Side-chain substitutions in a minibinder against a LexA repressor DNA-binding domain-containing protein

The starting design is an 87-residue minibinder that rests two helices and a long loop against its target, a LexA repressor DNA-binding domain-containing protein from Pseudomonadota. Every structure and binding effect here is computed, not measured.

Target sequence: MSERARIVMGMLNAAAERNDFCPSNSLIATAIGAASMSAGANIISFLEINGMIKVERSRKSRVVTIRETGKRTRGSIAKTINPACRTPSSAWNARRDAILMEAIANELDFEQAAKLIGCCPEQGAARFDYLRSTMGAQAA

Starting design: GLEELAKMYKKFKKSDDDEQFPIFFEFIFKFREVKLELEDSKDKKKKKELKEAKKAKKEMLKEFIKNLLKRSGDNGEYTFTFSKYKN

Co-folded model of the target and the binder:
Amino acid sequence: MSERARIVMGMLNAAAERNDFCPSNSLIATAIGAASMSAGANIISFLEINGMIKVERSRKSRVVTIRETGKRTRGSIAKTINPACRTPSSAWNARRDAILMEAIANELDFEQAAKLIGCCPEQGAARFDYLRSTMGAQAA
Amino acid sequence: GLEELAKMYKKFKKSDDDEQFPIFFEFIFKFREVKLELEDSKDKKKKKELKEAKKAKKEMLKEFIKNLLKRSGDNGEYTFTFSKYKN
């Protein structure tokens, strides 16, 4: 894991342990010495896709769960069921898997990928984890 | 770094379907990581190598999706959408 990703993971662990708000993209960019705030968002997406964190997003906030510990940063995200979340997991097929993989390979996050598929971001993340654990398991 | 991406692409090209899947997952993770590390770089050579890695990623994605559909018995055409998000 890169030094930048390691720094951000440490910041998220500390915030989750203390039940502090998730660090802003600006704060993350400063901590890693990056010129652009997009660097913070990109590292969050990388950690999410790599399976180290779970991210719940709303308008201007996010709550990060550290998957290994189950601890969360402060805040709550409205639990209103997204209509796209009504799609059951059994509705997945090779074509929806292909769309998911194309999106992730093209550097989209799960929110963006979910819009292309017609699912909620949590369903997309869970499916990606499944594909990685089944199709990706032999690389190491 | 960039050398690892080149090695993964070469290995992917030499591998059968079953070996290609895990290599591709590893490649897209490493590509994102390398891109993050080079985001602020002004090194023209490294930027050029990153563009080559991006091209390799596109080729690997095409092969990955072809094999994914074939494995599931899906004989229909797949229309790529990546042009919608621009390189």

Residues belong to the binder unless marked as the target's. On helix 2, F25 nestles among target M101, F128, L131 and M135, while K35 and D40 form salt bridges with target E107 and R4, respectively. Helix 3 and the loop after it follow the target helix bearing R95, A98 and E102. Each mutant is compared with the baseline, the best design so far.

How does F21→L affect binding? The mutant is predicted to match the baseline, so F21 stays. On helix 2, leucine touches target M135 as phenylalanine does, suggesting that this contact needs no aromatic ring.

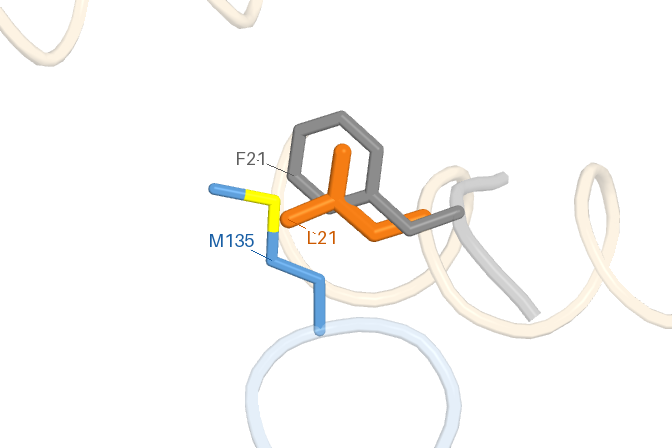
F21→L beside target M135, with the old side chain gray, the new one orange and target residues blue. Dashes in these pictures mark polar contacts in a single prediction; some don't hold up in repeat predictions, and the text doesn't count them.

Do L61→E and L69→M improve affinity? No, predicted affinity is steady, and neither is kept. On helix 3, E61 gains a hydrogen bond to target N106 but sits near the like charge of target E102, effects that may offset each other. M69 preserves leucine's contacts with target A94 and R95.

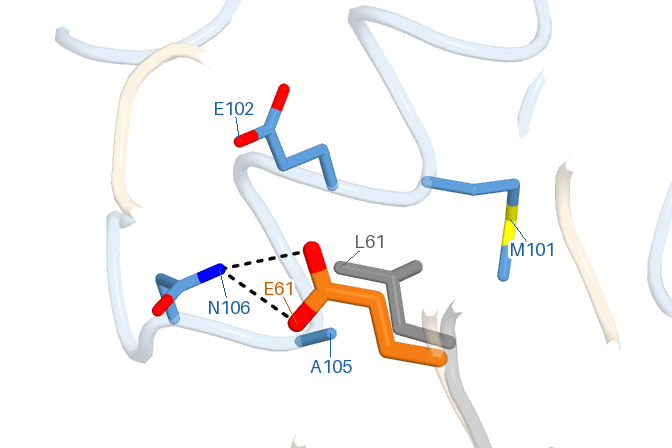
L61→E near target E102, A105 and N106.

Does the R32→H mutant bind more tightly or more loosely? Neither; it is expected to bind about as well, and R32 stays. Histidine still touches target E107 from helix 2 but gives up hydrogen bonds to target S45 and the backbone of target I104 and L108. The contacts do not explain why this is tolerated.

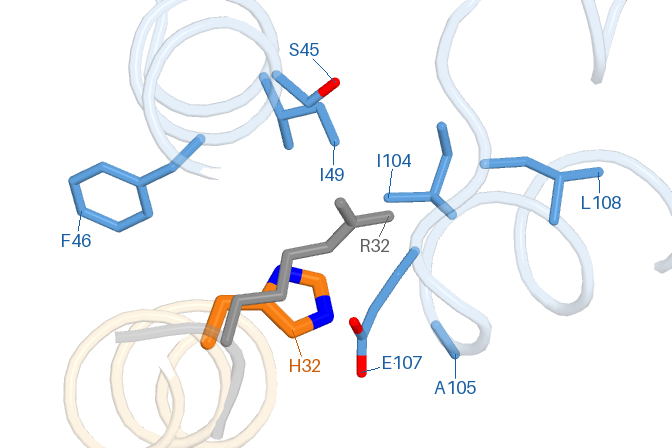
R32→H among target S45, I104, E107 and L108.

What is the effect of D40→E, G76→R and Y78→F? This mutant is computed to equal the baseline and is set aside. Among these loop residues, E40 preserves the salt bridge to target R4. R76 loses a backbone hydrogen bond to target R95 and brings like charge beside it. F78 still covers target A98 and I99 but lacks the hydroxyl that bonds to target E102.

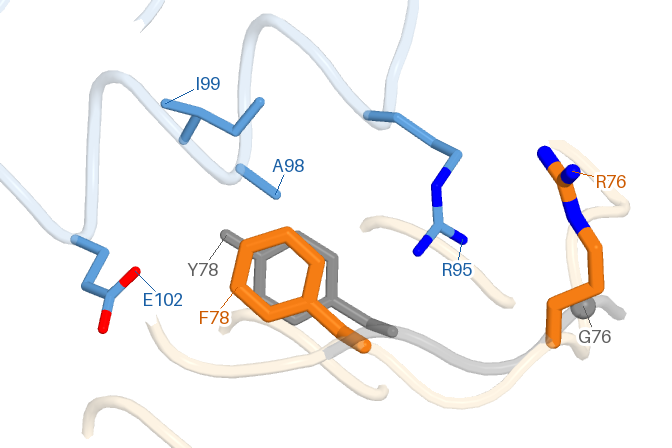
Y78→F and G76→R beside target R95, A98, I99 and E102.

Is affinity higher with I65→V, D74→Y and T79→R? No, modelled affinity holds level, and the baseline stands. V65 on helix 3 retains contact with target A98. In the loop, Y74 forfeits the salt bridge to target R95, which therefore seems dispensable here, and position 79 has no lasting target contact either way.

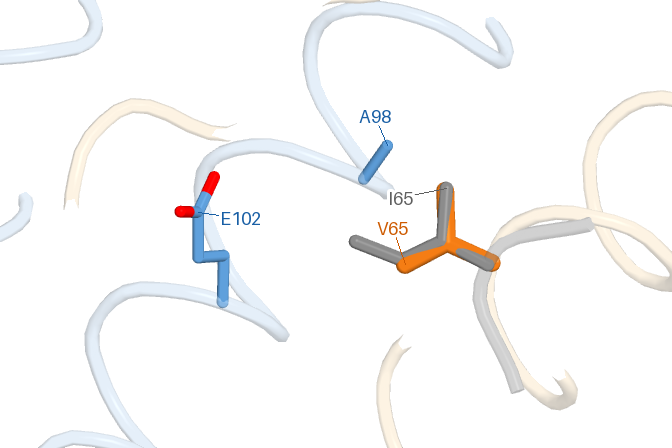
I65→V near target A98 and E102.

Do L36→F, K57→R and F80→Y tighten or loosen binding? They are predicted to tighten it, and all three enter the baseline. F36 on helix 2 replaces leucine against the hydrophobic target residues I43 and F46. R57 on helix 3 adds packing to the existing salt bridge with target E107, and Y80 stays against target E102. Nearby, K84 and Y85 gain hydrogen bonds to target N106. Fuller packing may help, but no single substitution can be credited.

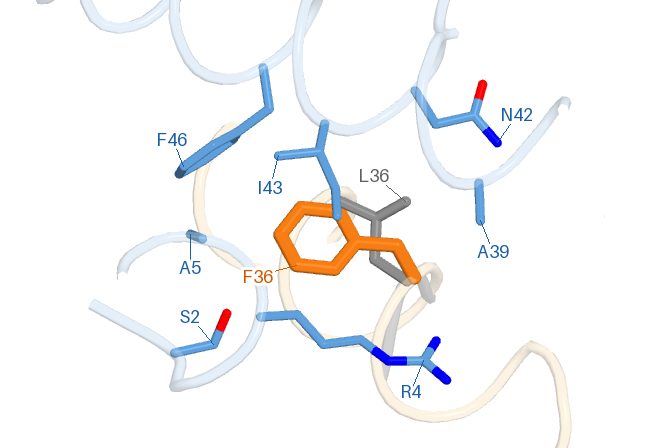
L36→F among target R4, N42, I43 and F46.

How does the mutant with R32→D and K35→R compare? It is expected to underperform the baseline and is dropped. R35 maintains the salt bridge to target E107, whereas D32 loses arginine's hydrogen bonds and puts negative charge near that same glutamate, a plausible source of the decline.

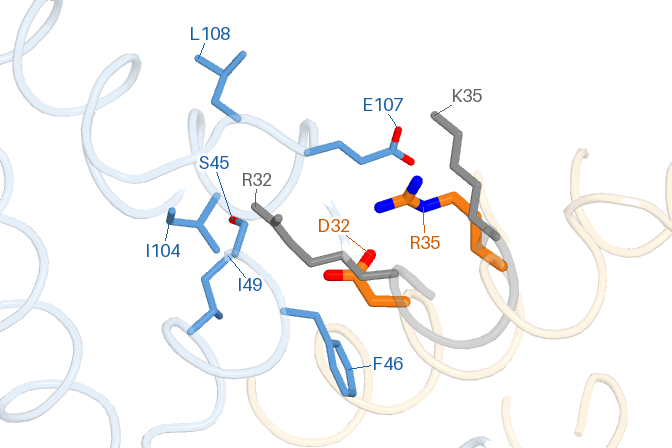
R32→D and K35→R near target S45, F46 and E107.

Do F29→L and E33→D raise affinity? Yes, predicted affinity improves, and both helix 2 substitutions carry forward. L29 keeps target I49 and N50, leaves target F128 and R132, and picks up target F46. The shorter D33 retains glutamate's contacts and adds a hydrogen bond to target S2. Either change, or both, could be responsible.

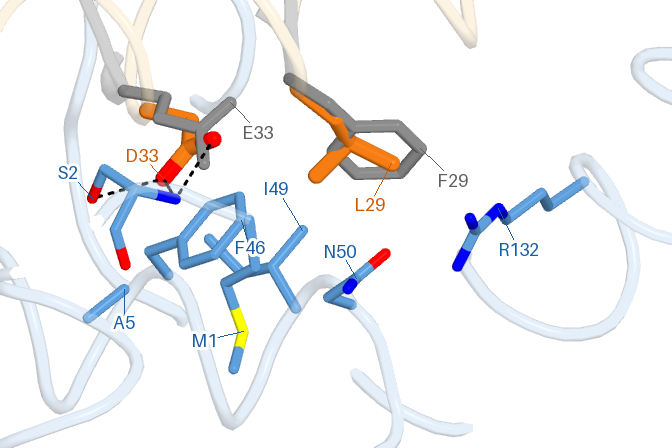
F29→L and E33→D beside target S2, F46, I49 and N50.

On this baseline, does R32→H make binding tighter or looser? Looser, by prediction, so R32 remains. Histidine lies against target F46 and I49 but loses target E107 and the hydrogen bonds to the backbone of target I104 and L108. Since the same substitution is neutral earlier, arginine's value apparently depends on its surroundings.

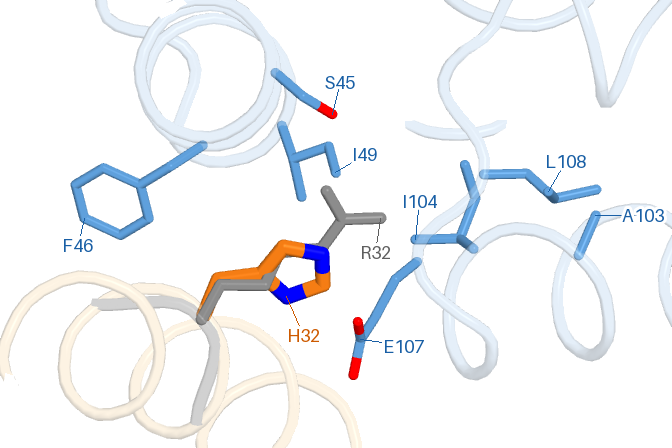
R32→H among target F46, I49, I104, E107 and L108.

What do F31→Y, D40→E and Y85→F do to binding? The mutant is computed to fall far below the baseline and is discarded. The binder shifts, and F25 loses target M101 and L131. On helix 2, position 31 goes from grazing target E107 to engaging target A105 and N106. E40 loses the salt bridge to target R4, and F85 trades a hydrogen bond with target N106 for hydrophobic contacts. D40→E is tolerated in an earlier mutant, so it may not be the cause by itself.

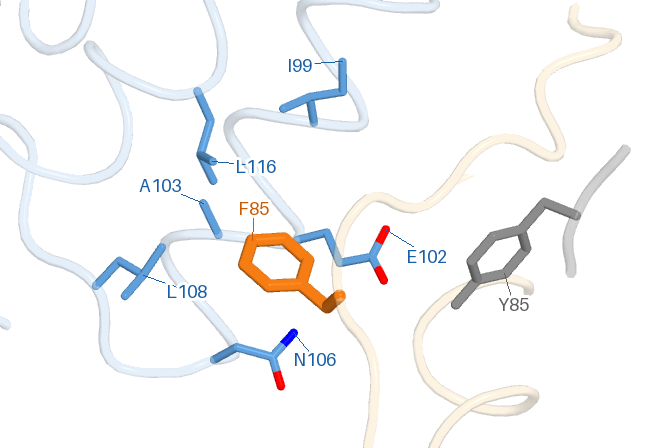
Y85→F near target A103, N106, L108 and L116, with the old binder laid onto the new pose.

Does L61→E alone improve affinity? Yes, modelled affinity rises, and E61 joins the baseline. Glutamate gives up leucine's contact with target A105 and hydrogen-bonds to target N106, while I65 gains target E102 and F82 gains target L116. These gains may outweigh repulsion from target E102. The earlier neutral result could reflect the accompanying L69→M or the different baseline.

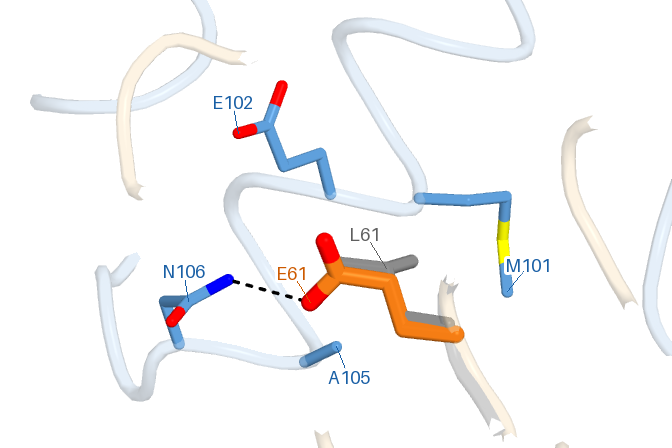
L61→E beside target E102, A105 and N106.

Does the mutant with R32→F, D40→S and K58→R hold more tightly or more loosely? Far more loosely, the prediction says, and it is not kept. F32 rests on target F46, I49 and E107, but its ring cannot supply arginine's hydrogen bonds. S40 loses the salt bridge to target R4, and position 58 on helix 3 only grazes target N106 either way. Losing two polar anchors together likely explains the drop.

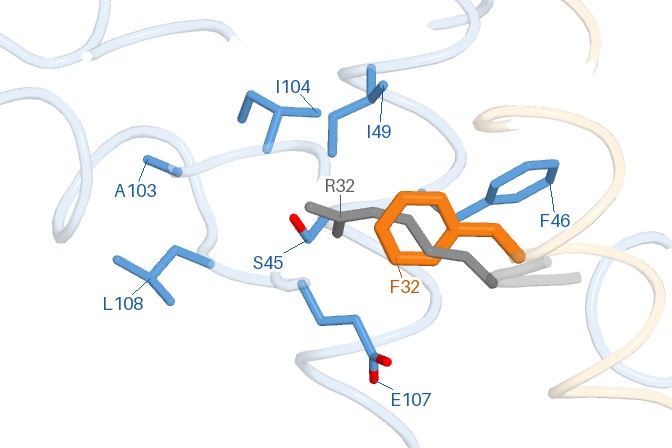
R32→F among target F46, I49, I104 and E107.

How do L29→N and F31→N affect the binder? It is predicted to do far worse than the baseline, which stands. In the baseline, L29 touches target F46, I49 and N50, and F31 touches target E107. Small polar amides probably replace that packing poorly, but the mutant cannot be placed reliably, so its contacts are unknown.

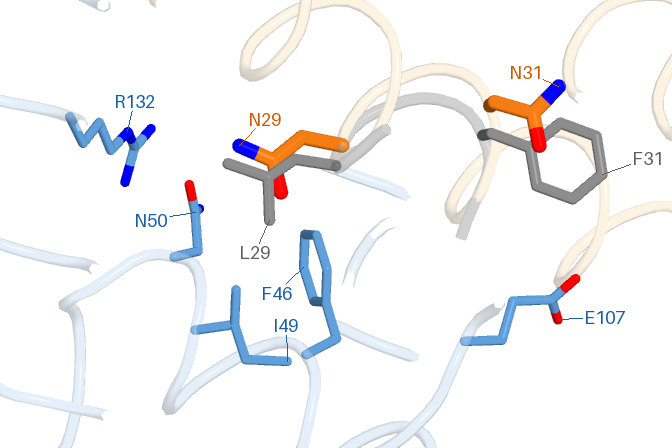
L29→N and F31→N near target F46, I49, N50 and E107, with the mutant laid onto the baseline's pose.

Does affinity benefit from F25→N, R57→K and L68→F? No, computed affinity drops sharply, and none is retained. No dependable binding arrangement emerges. Removing F25 from its largely hydrophobic pocket is a likely cause, although reverting R57 beside target E107 or enlarging L68 against target D97, A98 and M135 may contribute.

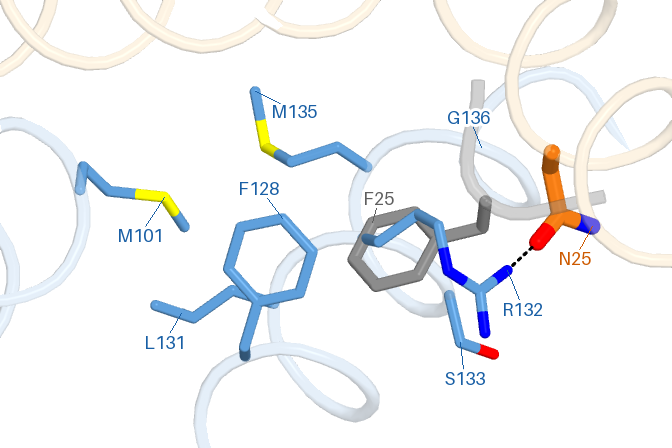
F25→N among target M101, F128, L131 and M135.

Is binding tighter or looser with F36→I, D40→N and L68→I? It is expected to be looser, so the baseline stays. I36 keeps target R4, I43 and F46 but loses target N42, and I68 has the same partners as leucine. Uncharged N40 cannot form the salt bridge to target R4. That loss and the smaller side chain at 36 may both matter.

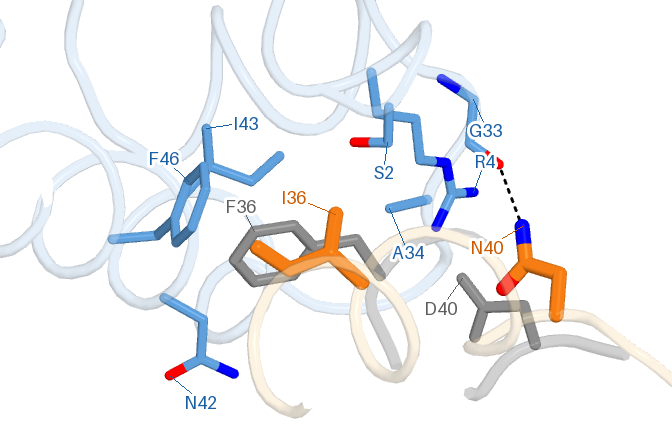
F36→I and D40→N near target R4, N42, I43 and F46.

How does F36→Y fare? It is predicted to underperform the baseline, and F36 stays. Tyrosine retains target N42, I43 and F46 and the backbone hydrogen bond to target R4, but no longer packs against that arginine. Its hydroxyl gains no hydrogen bond to the target, suggesting that a plain nonpolar ring suits this site better.

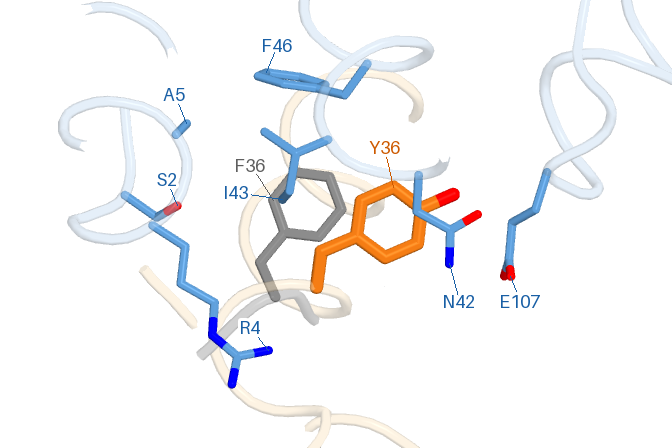
F36→Y among target R4, N42, I43 and F46.

The best design overall carries F29→L, E33→D, L36→F, K57→R, L61→E and F80→Y. It is predicted to bind far better than the start, with a confidently modelled interface.

Final design: GLEELAKMYKKFKKSDDDEQFPIFFEFILKFRDVKFELEDSKDKKKKKELKEAKKARKEMEKEFIKNLLKRSGDNGEYTYTFSKYKN

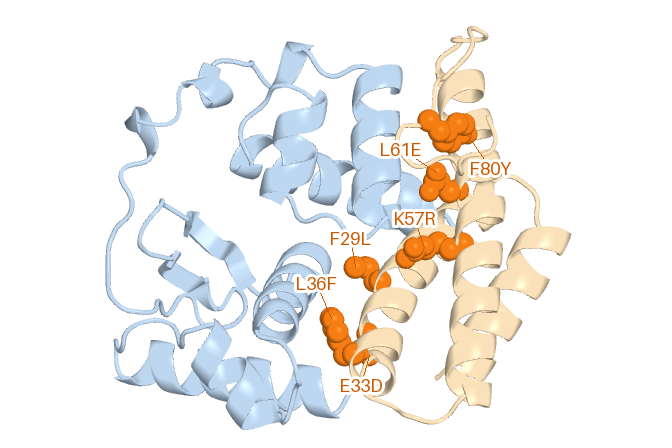
The final complex, with the target pale blue, the binder pale orange and the substituted side chains as orange spheres.

The predictions favor a hydrophobic face on helix 2: F25 in the pocket around target M101 and F128, L29 against target F46 and I49, and F36 against target I43 and F46. Around it they favor polar anchors: R32 bonding to the target backbone, D33 at target S2, an acid at 40 that reaches target R4, positive side chains at 35 and 57 beside target E107, and E61 bonding to target N106. Several of these preferences rest on grouped substitutions, and only those at 32, 36 and 61 have support from single ones. Positions 21 and 65 appear to accept smaller hydrophobic residues. The predictions disfavor small polar residues on the hydrophobic face, an acid or aromatic ring at 32, tyrosine at 36, and combinations that break the salt bridge between position 40 and target R4.